# Nanobody substitutions against a tetratricopeptide repeat protein

The target is a tetratricopeptide repeat protein from unclassified Hydrogenophaga.

Target sequence: MQQDITAEALFGPLPINMDQLAQLFQAARAAGEGGQTLGQARKISARDLDALCNKAMALCDEERWQEAGLIALQLALHDPRNSRFLFLAGTCLQRMMEFQAAAGLFGLSSIDNEHPIVVFRMAECLAAASQFEPAREAFDACHEMCRGHLDLRDLQDACADALTKLTQH

Starting nanobody, numbered sequentially along the chain: QVQLQESGGGLVQSGGSLRLSCAASRNLRDFFNMGWYRQAPGNQRELVASISRVGVTNYVDSVKGRFTISRDIAENTVYLQMNSLNPEDTAVYYCKGTDDWFETLKSYWGKGTQVTVSS

Predicted complex (target, then binder):
Amino acid sequence: MQQDITAEALFGPLPINMDQLAQLFQAARAAGEGGQTLGQARKISARDLDALCNKAMALCDEERWQEAGLIALQLALHDPRNSRFLFLAGTCLQRMMEFQAAAGLFGLSSIDNEHPIVVFRMAECLAAASQFEPAREAFDACHEMCRGHLDLRDLQDACADALTKLTQH
Amino acid sequence: QVQLQESGGGLVQSGGSLRLSCAASRNLRDFFNMGWYRQAPGNQRELVASISRVGVTNYVDSVKGRFTISRDIAENTVYLQMNSLNPEDTAVYYCKGTDDWFETLKSYWGKGTQVTVSS
Repeated sequence: MQQDITAEALFGPLPINMDQLAQLFQAARAAGEGGQTLGQARKISARDLDALCNKAMALCDEERWQEAGLIALQLALHDPRNSRFLFLAGTCLQRMMEFQAAAGLFGLSSIDNEHPIVVFRMAECLAAASQFEPAREAFDACHEMCRGHLDLRDLQDACADALTKLTQH
Repeated sequence: QVQLQESGGGLVQSGGSLRLSCAASRNLRDFFNMGWYRQAPGNQRELVASISRVGVTNYVDSVKGRFTISRDIAENTVYLQMNSLNPEDTAVYYCKGTDDWFETLKSYWGKGTQVTVSS
């Protein structure tokens, strides 16, 4: 049996106020200016971060979106180029109906490696936040990314349907 | 493990109505798209109706105006209201859900429910 790992074991106590969260952002910025991630600066292995990500996903399966989201945000702070952590954080925020913030996280997740599913999630959140022109642009981009890929046909069709609905705004 | 369970099929006279239900073992918002498909003997499985995570619906032309797809997020259930049924609607009806976790699309199918429309 694989050993359980907790966010508190890797990161210490979860932030409970804005001062603690700001301290995490400051540490992440300082590490980035030194050419390393916060996780690297704190000597936290990629394997441990991935294991914690899996536990956050299990919390999502239990619909514990706030708990999962806090873990996912800390994961992203410790490895900000890991699109999986940003995608999970965005998903948790989307499920909590924090659409503007979710769109931002999905957008960050796509910076280095655009993936049609991530762009689709961003577009959904933009539309839900009533940002219709950016939503149309994102759905159109996603639709183009799906072109010629049979395994993405269902996603391409969903983009087309969404674009049609958005013509009424 | 995702499970989709269809119900509501059966035998109905031409012109009649049926309501199909698809109960999901997971929150419907986990699926970017859910839909109803049907397969008559000797034919390929075809889309009948779909509903996206944000509520956008789509229908094949042959059922527009007669069938309505809807959902109840609280009950994790998708419905297909089928009105003005005719013998050409006779098929096994399948529920499909597609999730989009972690840069992959994965589809899940129910086991199907038979709908038979007599003349």

Every structure and effect described here comes from computer prediction, and none has been measured.

## Step 1: Phe102 to Tyr, Leu105 to Phe

These CDR3 substitutions are predicted to diminish binding relative to the parent sequence, meaning the best design so far. Originally, Phe102 rests against target Met57, Arg84, Phe87 and Leu88, and Leu105 against target Ile117 and Leu152. The larger replacements may crowd these surfaces, but the variant has no reliable modelled position.

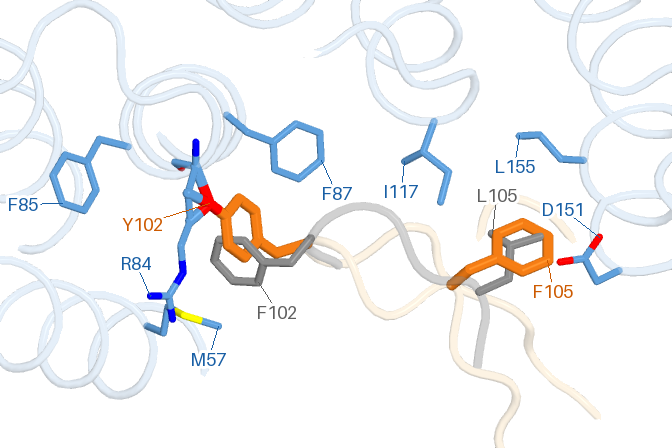
Phe102 to Tyr and Leu105 to Phe near target Met57, Phe87 and Ile117, with old side chains gray, new ones orange and target residues blue. Dashes in these pictures mark polar contacts in a single prediction; the text counts only contacts that most of the models share.

## Step 2: Trp101 to Tyr, Glu103 to Leu, Thr104 to Glu

Predicted affinity rises, and this CDR3 variant becomes the parent sequence. Tyr101 trades tryptophan's contacts with target Cys60, Leu88 and Thr91 for a hydrogen bond to the target's Met57 backbone. Leu103 settles against target Ser83, Phe87, His115 and Ile117, which glutamate only grazed. Position 104 stays peripheral. Leucine plausibly suits this largely nonpolar patch, though its contribution is not isolated.

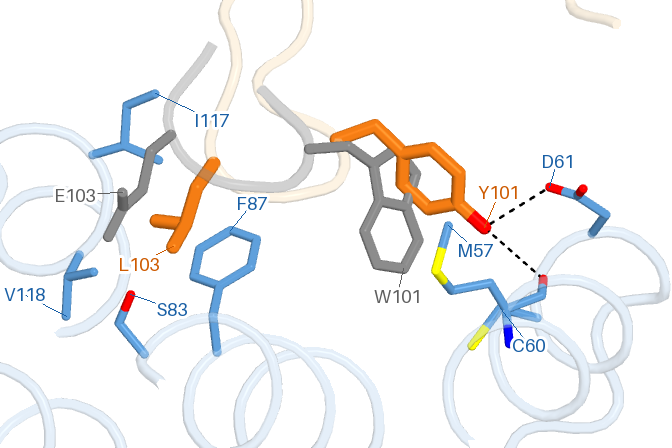
Trp101 to Tyr and Glu103 to Leu near target Met57, Phe87 and Ile117.

## Step 3: Asp30 to Ser, Leu103 to Ile

The variant is predicted to bind much more weakly and cannot be placed with confidence. Serine cannot keep the salt bridge from CDR1's Asp30 to target Arg95. Isoleucine branches closer to the backbone than leucine and may fit poorly beside target Phe87.

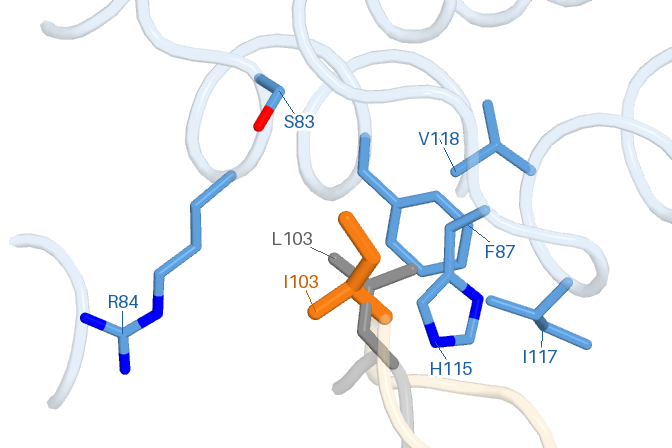
Leu103 to Ile near target Phe87, His115 and Ile117.

## Step 4: Tyr101 to Ile, Phe102 to Tyr

Predicted affinity is lower. Ile101 exchanges the hydrogen bond to target Met57 for contact with target Trp65 and Thr91. Tyr102 keeps touching Met57 and hydrogen-bonds to target Asp61, but leaves target Leu88. A new hydrogen bond does not guarantee a better interface.

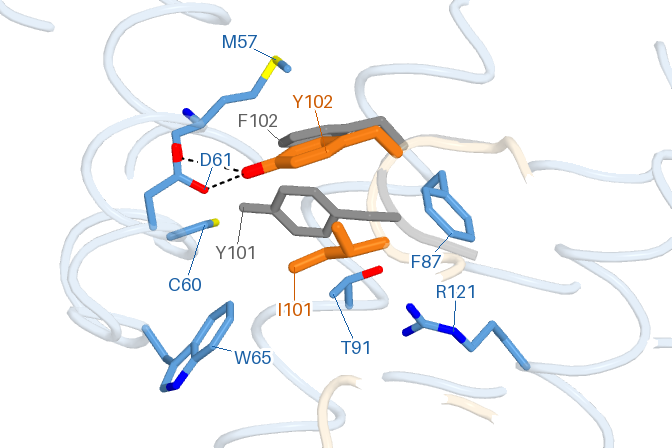
Tyr101 to Ile and Phe102 to Tyr near target Met57, Asp61, Trp65 and Thr91.

## Step 5: Asn58 to Leu, Ser107 to His

This pair is predicted to diminish binding. In CDR2, Asn58 only brushes target Asp161, and leucine finds no lasting partner. In CDR3, His107 turns serine's faint contact with target Asp154 into packing and a hydrogen bond. These contacts do not explain the decline.

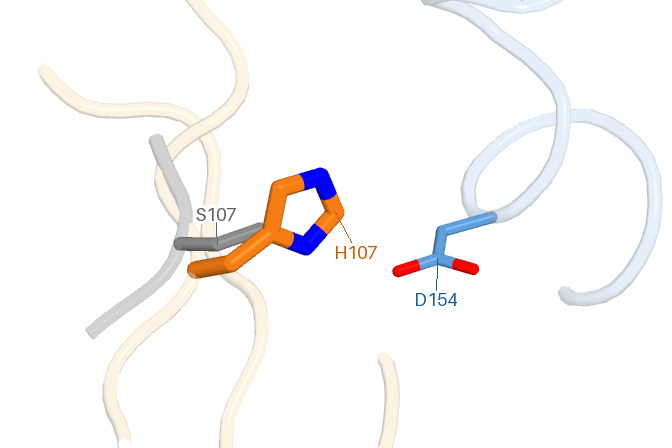
Ser107 to His beside target Asp154.

## Step 6: Val54 to Leu, Leu105 to His

Predicted affinity falls sharply, and no dependable binding arrangement emerges. In the parent sequence, CDR2's Val54 touches target Lys165 and hydrogen-bonds to it through the backbone. Leucine adds bulk there, while a polar histidine at 105 may be ill suited to target Ile117 and Leu152.

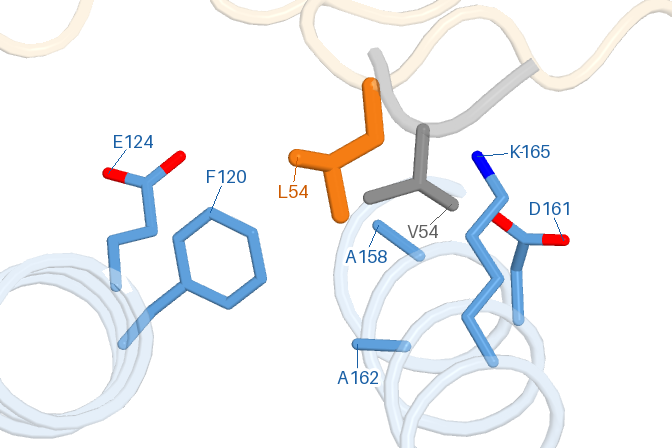
Val54 to Leu near target Asp161, Ala162 and Lys165.

## Step 7: Asp100 to Ser, Phe102 to Ile, Glu104 to Leu

Together these are predicted to diminish binding greatly, leaving the nanobody's placement uncertain. Serine removes the charge that pairs Asp100 with target Arg121, and isoleucine removes the ring lying against target Met57 and Leu88. Either loss could matter, whereas Glu104 has little contact to lose.

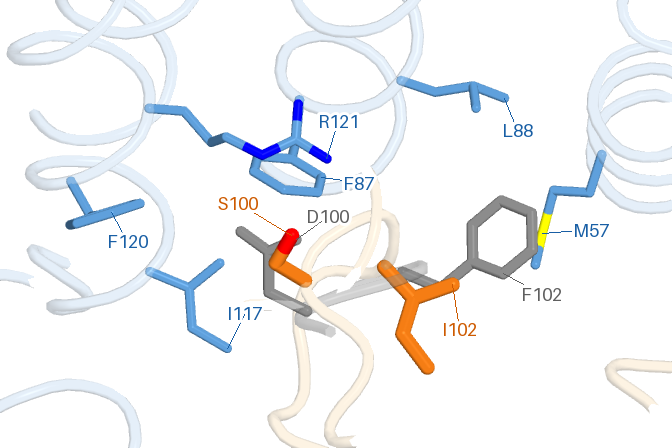
Asp100 to Ser and Phe102 to Ile near target Met57, Leu88 and Arg121.

## Step 8: Phe32 to Ile, Asn58 to Lys

The nanobody is predicted to bind much more tightly, and both substitutions enter the parent sequence. In CDR1, Ile32 retains phenylalanine's contacts with target Phe120, Asp154, Leu155 and Ala158. Lys58 converts a glancing contact with target Asp161 into a salt bridge. Charge pairing and a more compact hydrophobic side chain may both help.

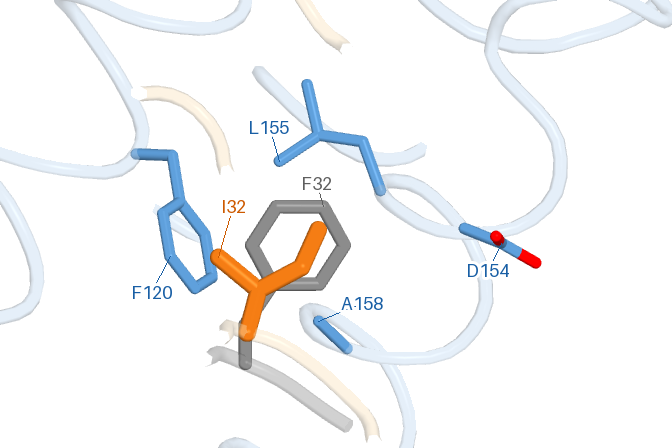
Phe32 to Ile among target Phe120, Asp154, Leu155 and Ala158.

## Step 9: Ile32 to Asn, Tyr101 to Trp

Predicted affinity is far lower. Polar Asn32 scarcely reaches target Phe120 and Leu155. Trp101 lies against target Cys60, Trp65 and Thr91, where tyrosine by now makes only light contact, but the nanobody's Phe102 loses target Leu88. Lost nonpolar packing probably outweighs what the larger ring adds.

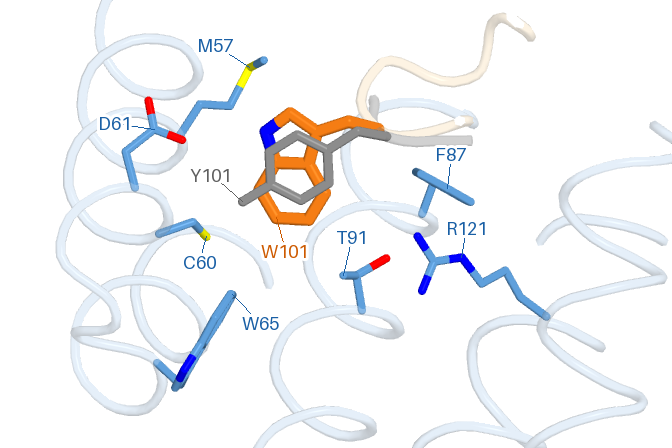
Tyr101 to Trp near target Cys60, Trp65 and Thr91.

## Step 10: Ile32 to Glu, Val56 to Tyr

Binding is predicted to be much weaker, with no trustworthy model of the complex. Glu32 would put a negative charge on a mostly hydrophobic patch, next to target Asp154. Tyr56 would put a large ring where CDR2's valine meets target Asp161. Either could be disruptive.

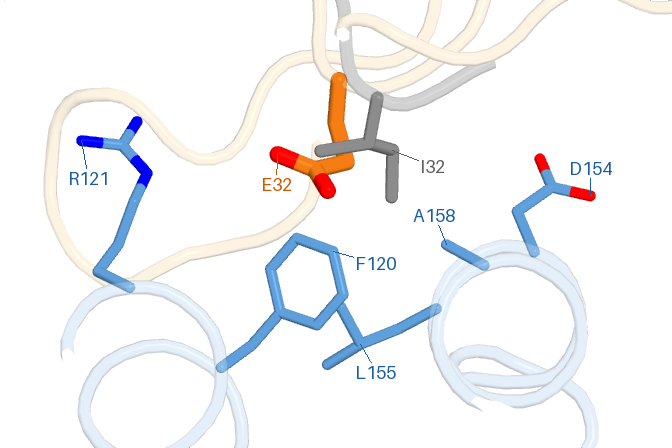
Ile32 to Glu near target Phe120, Asp154 and Leu155.

## Step 11: Asp30 to Gly, Tyr101 to Leu

These substitutions are predicted to boost binding and are carried forward. Leu101 sits against target Cys60 and Trp65, which tyrosine only skimmed, and its backbone hydrogen-bonds to target Arg121. Elsewhere, the nanobody's Asn27 and Ser52 gain hydrogen bonds to target Glu63 and Asp161, respectively.

Gly30 gives up the salt bridge to target Arg95, so that bond is dispensable here. In hindsight, this points suspicion toward Ile103 in step 3.

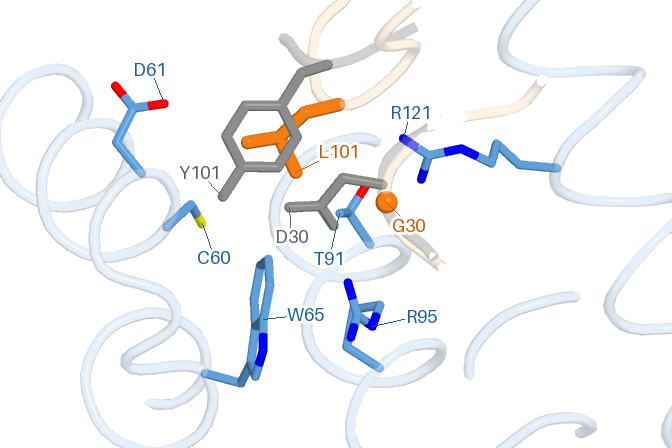
Asp30 to Gly and Tyr101 to Leu near target Cys60, Trp65, Arg95 and Arg121.

## Step 12: Leu103 to Ile, Glu104 to Asp, Leu105 to Pro

Predicted affinity falls steeply. Ile103 keeps target Phe87 and reaches target Val118, but loses leucine's packing and backbone hydrogen bond with target His115. Pro105 keeps target Ile117 but loses Leu152, and Asp104 remains marginal. The bond from Leu101 to target Arg121 also disappears, suggesting that CDR3 is seated differently.

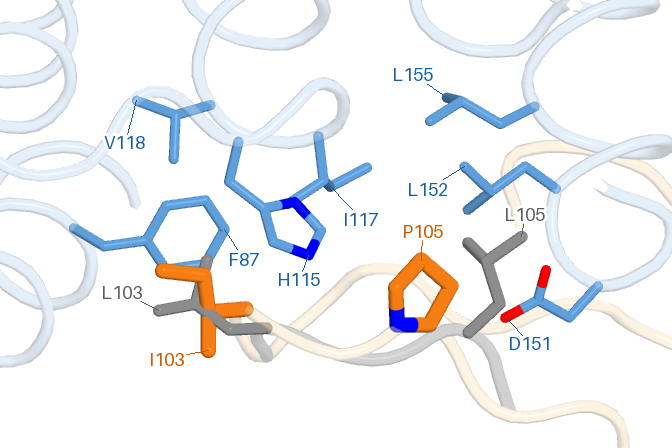
Leu103 to Ile and Leu105 to Pro near target Phe87, His115, Ile117 and Leu152.

## Step 13: Ser52 to Ala, Phe102 to His, Ser107 to Asp

Predicted affinity is essentially unchanged, so the parent sequence stays. In CDR2, Ala52 still touches target Asp161 without serine's hydrogen bond. His102 keeps target Met57 and hydrogen-bonds to target Asp61, giving up Cys60 and Leu88. Asp107 approaches the like-charged target Asp154. The new bond may offset these drawbacks.

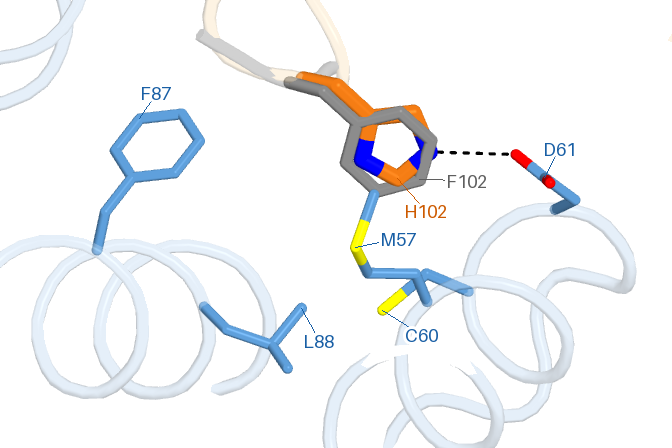
Phe102 to His near target Met57, Asp61 and Leu88.

## Step 14: Asn27 to Phe, Ser52 to Thr, Leu103 to Thr

This combination is predicted to bind far more weakly. CDR1's Phe27 loses the backbone hydrogen bond to target Glu63, and Thr52 loses the hydrogen bond to target Asp161. Thr103 retains target Phe87 and the backbone bond to target His115, but no longer packs against that histidine. Since step 13 tolerates losing the bond at 52, positions 27 and 103 are likelier causes.

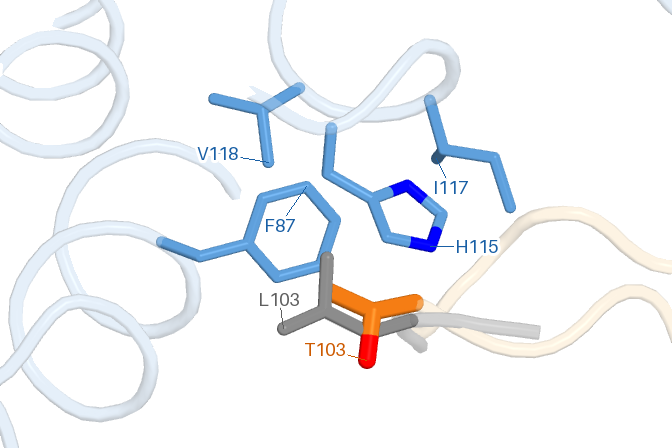
Leu103 to Thr near target Phe87 and His115.

## Step 15: Lys58 to Arg, Thr98 to Ile

Predicted affinity holds steady, and neither substitution is kept. Arg58 preserves the salt bridge to target Asp161 and adds contact with target Asp157. CDR3's Ile98 still touches target Asp154 but lacks threonine's hydrogen bond. Either positive side chain appears to serve at 58.

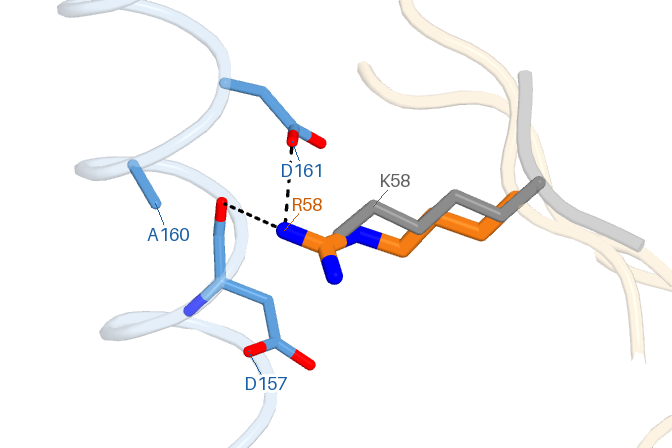
Lys58 to Arg beside target Asp157 and Asp161.

## Step 16: Arg26 to Asp, Arg53 to Asn

The variant is predicted to bind more weakly. In CDR1, Asp26 replaces a salt bridge to target Asp61 with a like-charge approach to target Glu63. In CDR2, Asn53 avoids arginine's proximity to target Arg121, but its salt bridge to target Glu124 becomes a hydrogen bond. Losing both charge pairs is a plausible cost.

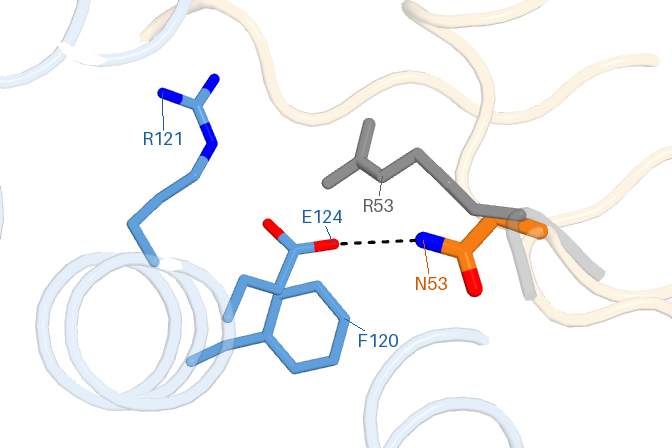
Arg53 to Asn near target Arg121 and Glu124.

## Step 17: Arg26 to Tyr, Leu105 to Phe

Predicted affinity is much lower. Tyr26 loses the salt bridge to target Asp61 and finds no consistent partner. Phe105 adds target Leu155 to leucine's contacts, yet the nanobody's Asn27 and Ser52 lose their hydrogen bonds. The missing charge or the added bulk may shift the whole binder.

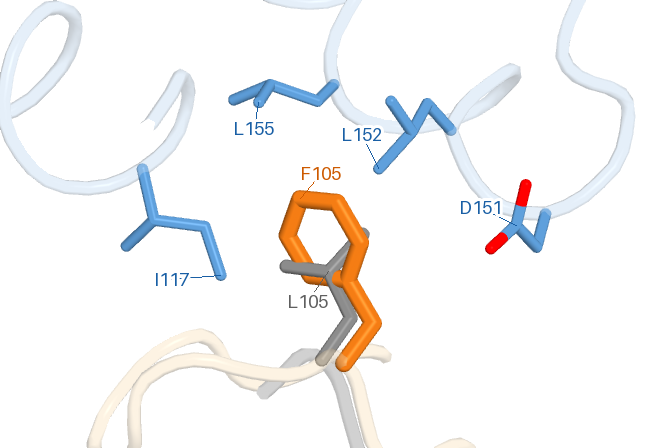
Leu105 to Phe near target Ile117, Leu152 and Leu155.

## Step 18: Ile32 to Tyr, Phe102 to Tyr

These two tyrosines are predicted to diminish binding markedly. Tyr32 hydrogen-bonds to the target's Leu155 backbone but loses contact with target Asp154 and Ala158. Tyr102 hydrogen-bonds to target Asp61 and the Met57 backbone but leaves Cys60. The nanobody's Ser52 and Leu101 lose their hydrogen bonds, so accommodating the hydroxyls may disturb the wider fit.

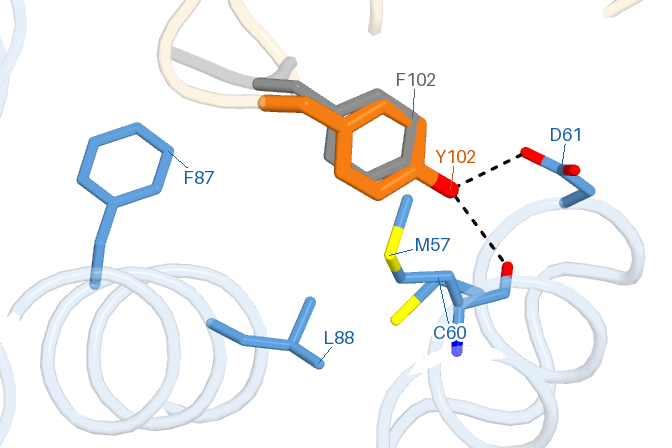
Phe102 to Tyr near target Met57, Asp61 and Leu88.

## What this target wants from a binder

The best design is the parent sequence established in step 11. It carries Gly30, Ile32, Lys58, Leu101, Leu103 and Glu104, has a confidently modelled interface, and is predicted to bind much more tightly than the starting nanobody.

Final sequence: QVQLQESGGGLVQSGGSLRLSCAASRNLRGFINMGWYRQAPGNQRELVASISRVGVTKYVDSVKGRFTISRDIAENTVYLQMNSLNPEDTAVYYCKGTDDLFLELKSYWGKGTQVTVSS

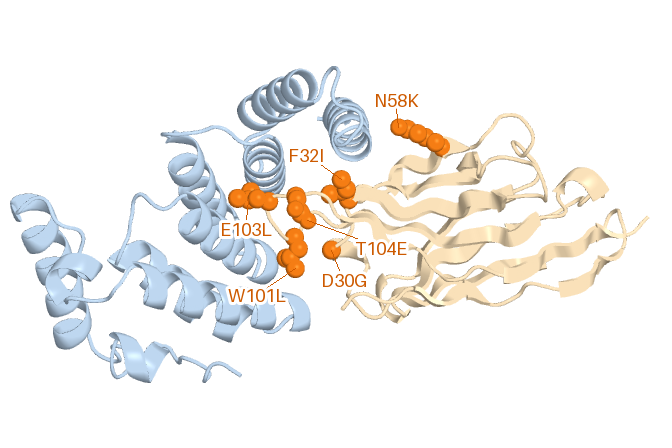
The whole final complex, with the target pale blue, the nanobody pale orange and side chains that differ from the start as orange spheres.

Because substitutions always come in groups, preferences at single positions are inferences. The predictions favor moderately sized hydrophobic side chains: Ile32 against target Phe120, Leu155 and Ala158, Leu101 against target Cys60 and Trp65, Leu103 against target Phe87 and His115, and Leu105 against target Ile117 and Leu152. Position 102, beside target Met57, appears to suit phenylalanine, with histidine tolerated in one combination.

Around these contacts, the predictions favor complementary charges: Arg26 with target Asp61, Arg53 with target Glu124, Lys58 or Arg58 with target Asp161, and Asp100 with target Arg121. The nanobody's Lys96 also pairs with target Asp154, but is never varied. An acidic residue at 30 appears unnecessary.

The predictions disfavor variants with polar or charged side chains at 32, tyrosine at 102, isoleucine or threonine at 103, phenylalanine, histidine or proline at 105, or loss of arginine at 26. Extra hydrogen bonds are not enough to raise predicted affinity when packing or charge pairs are lost elsewhere.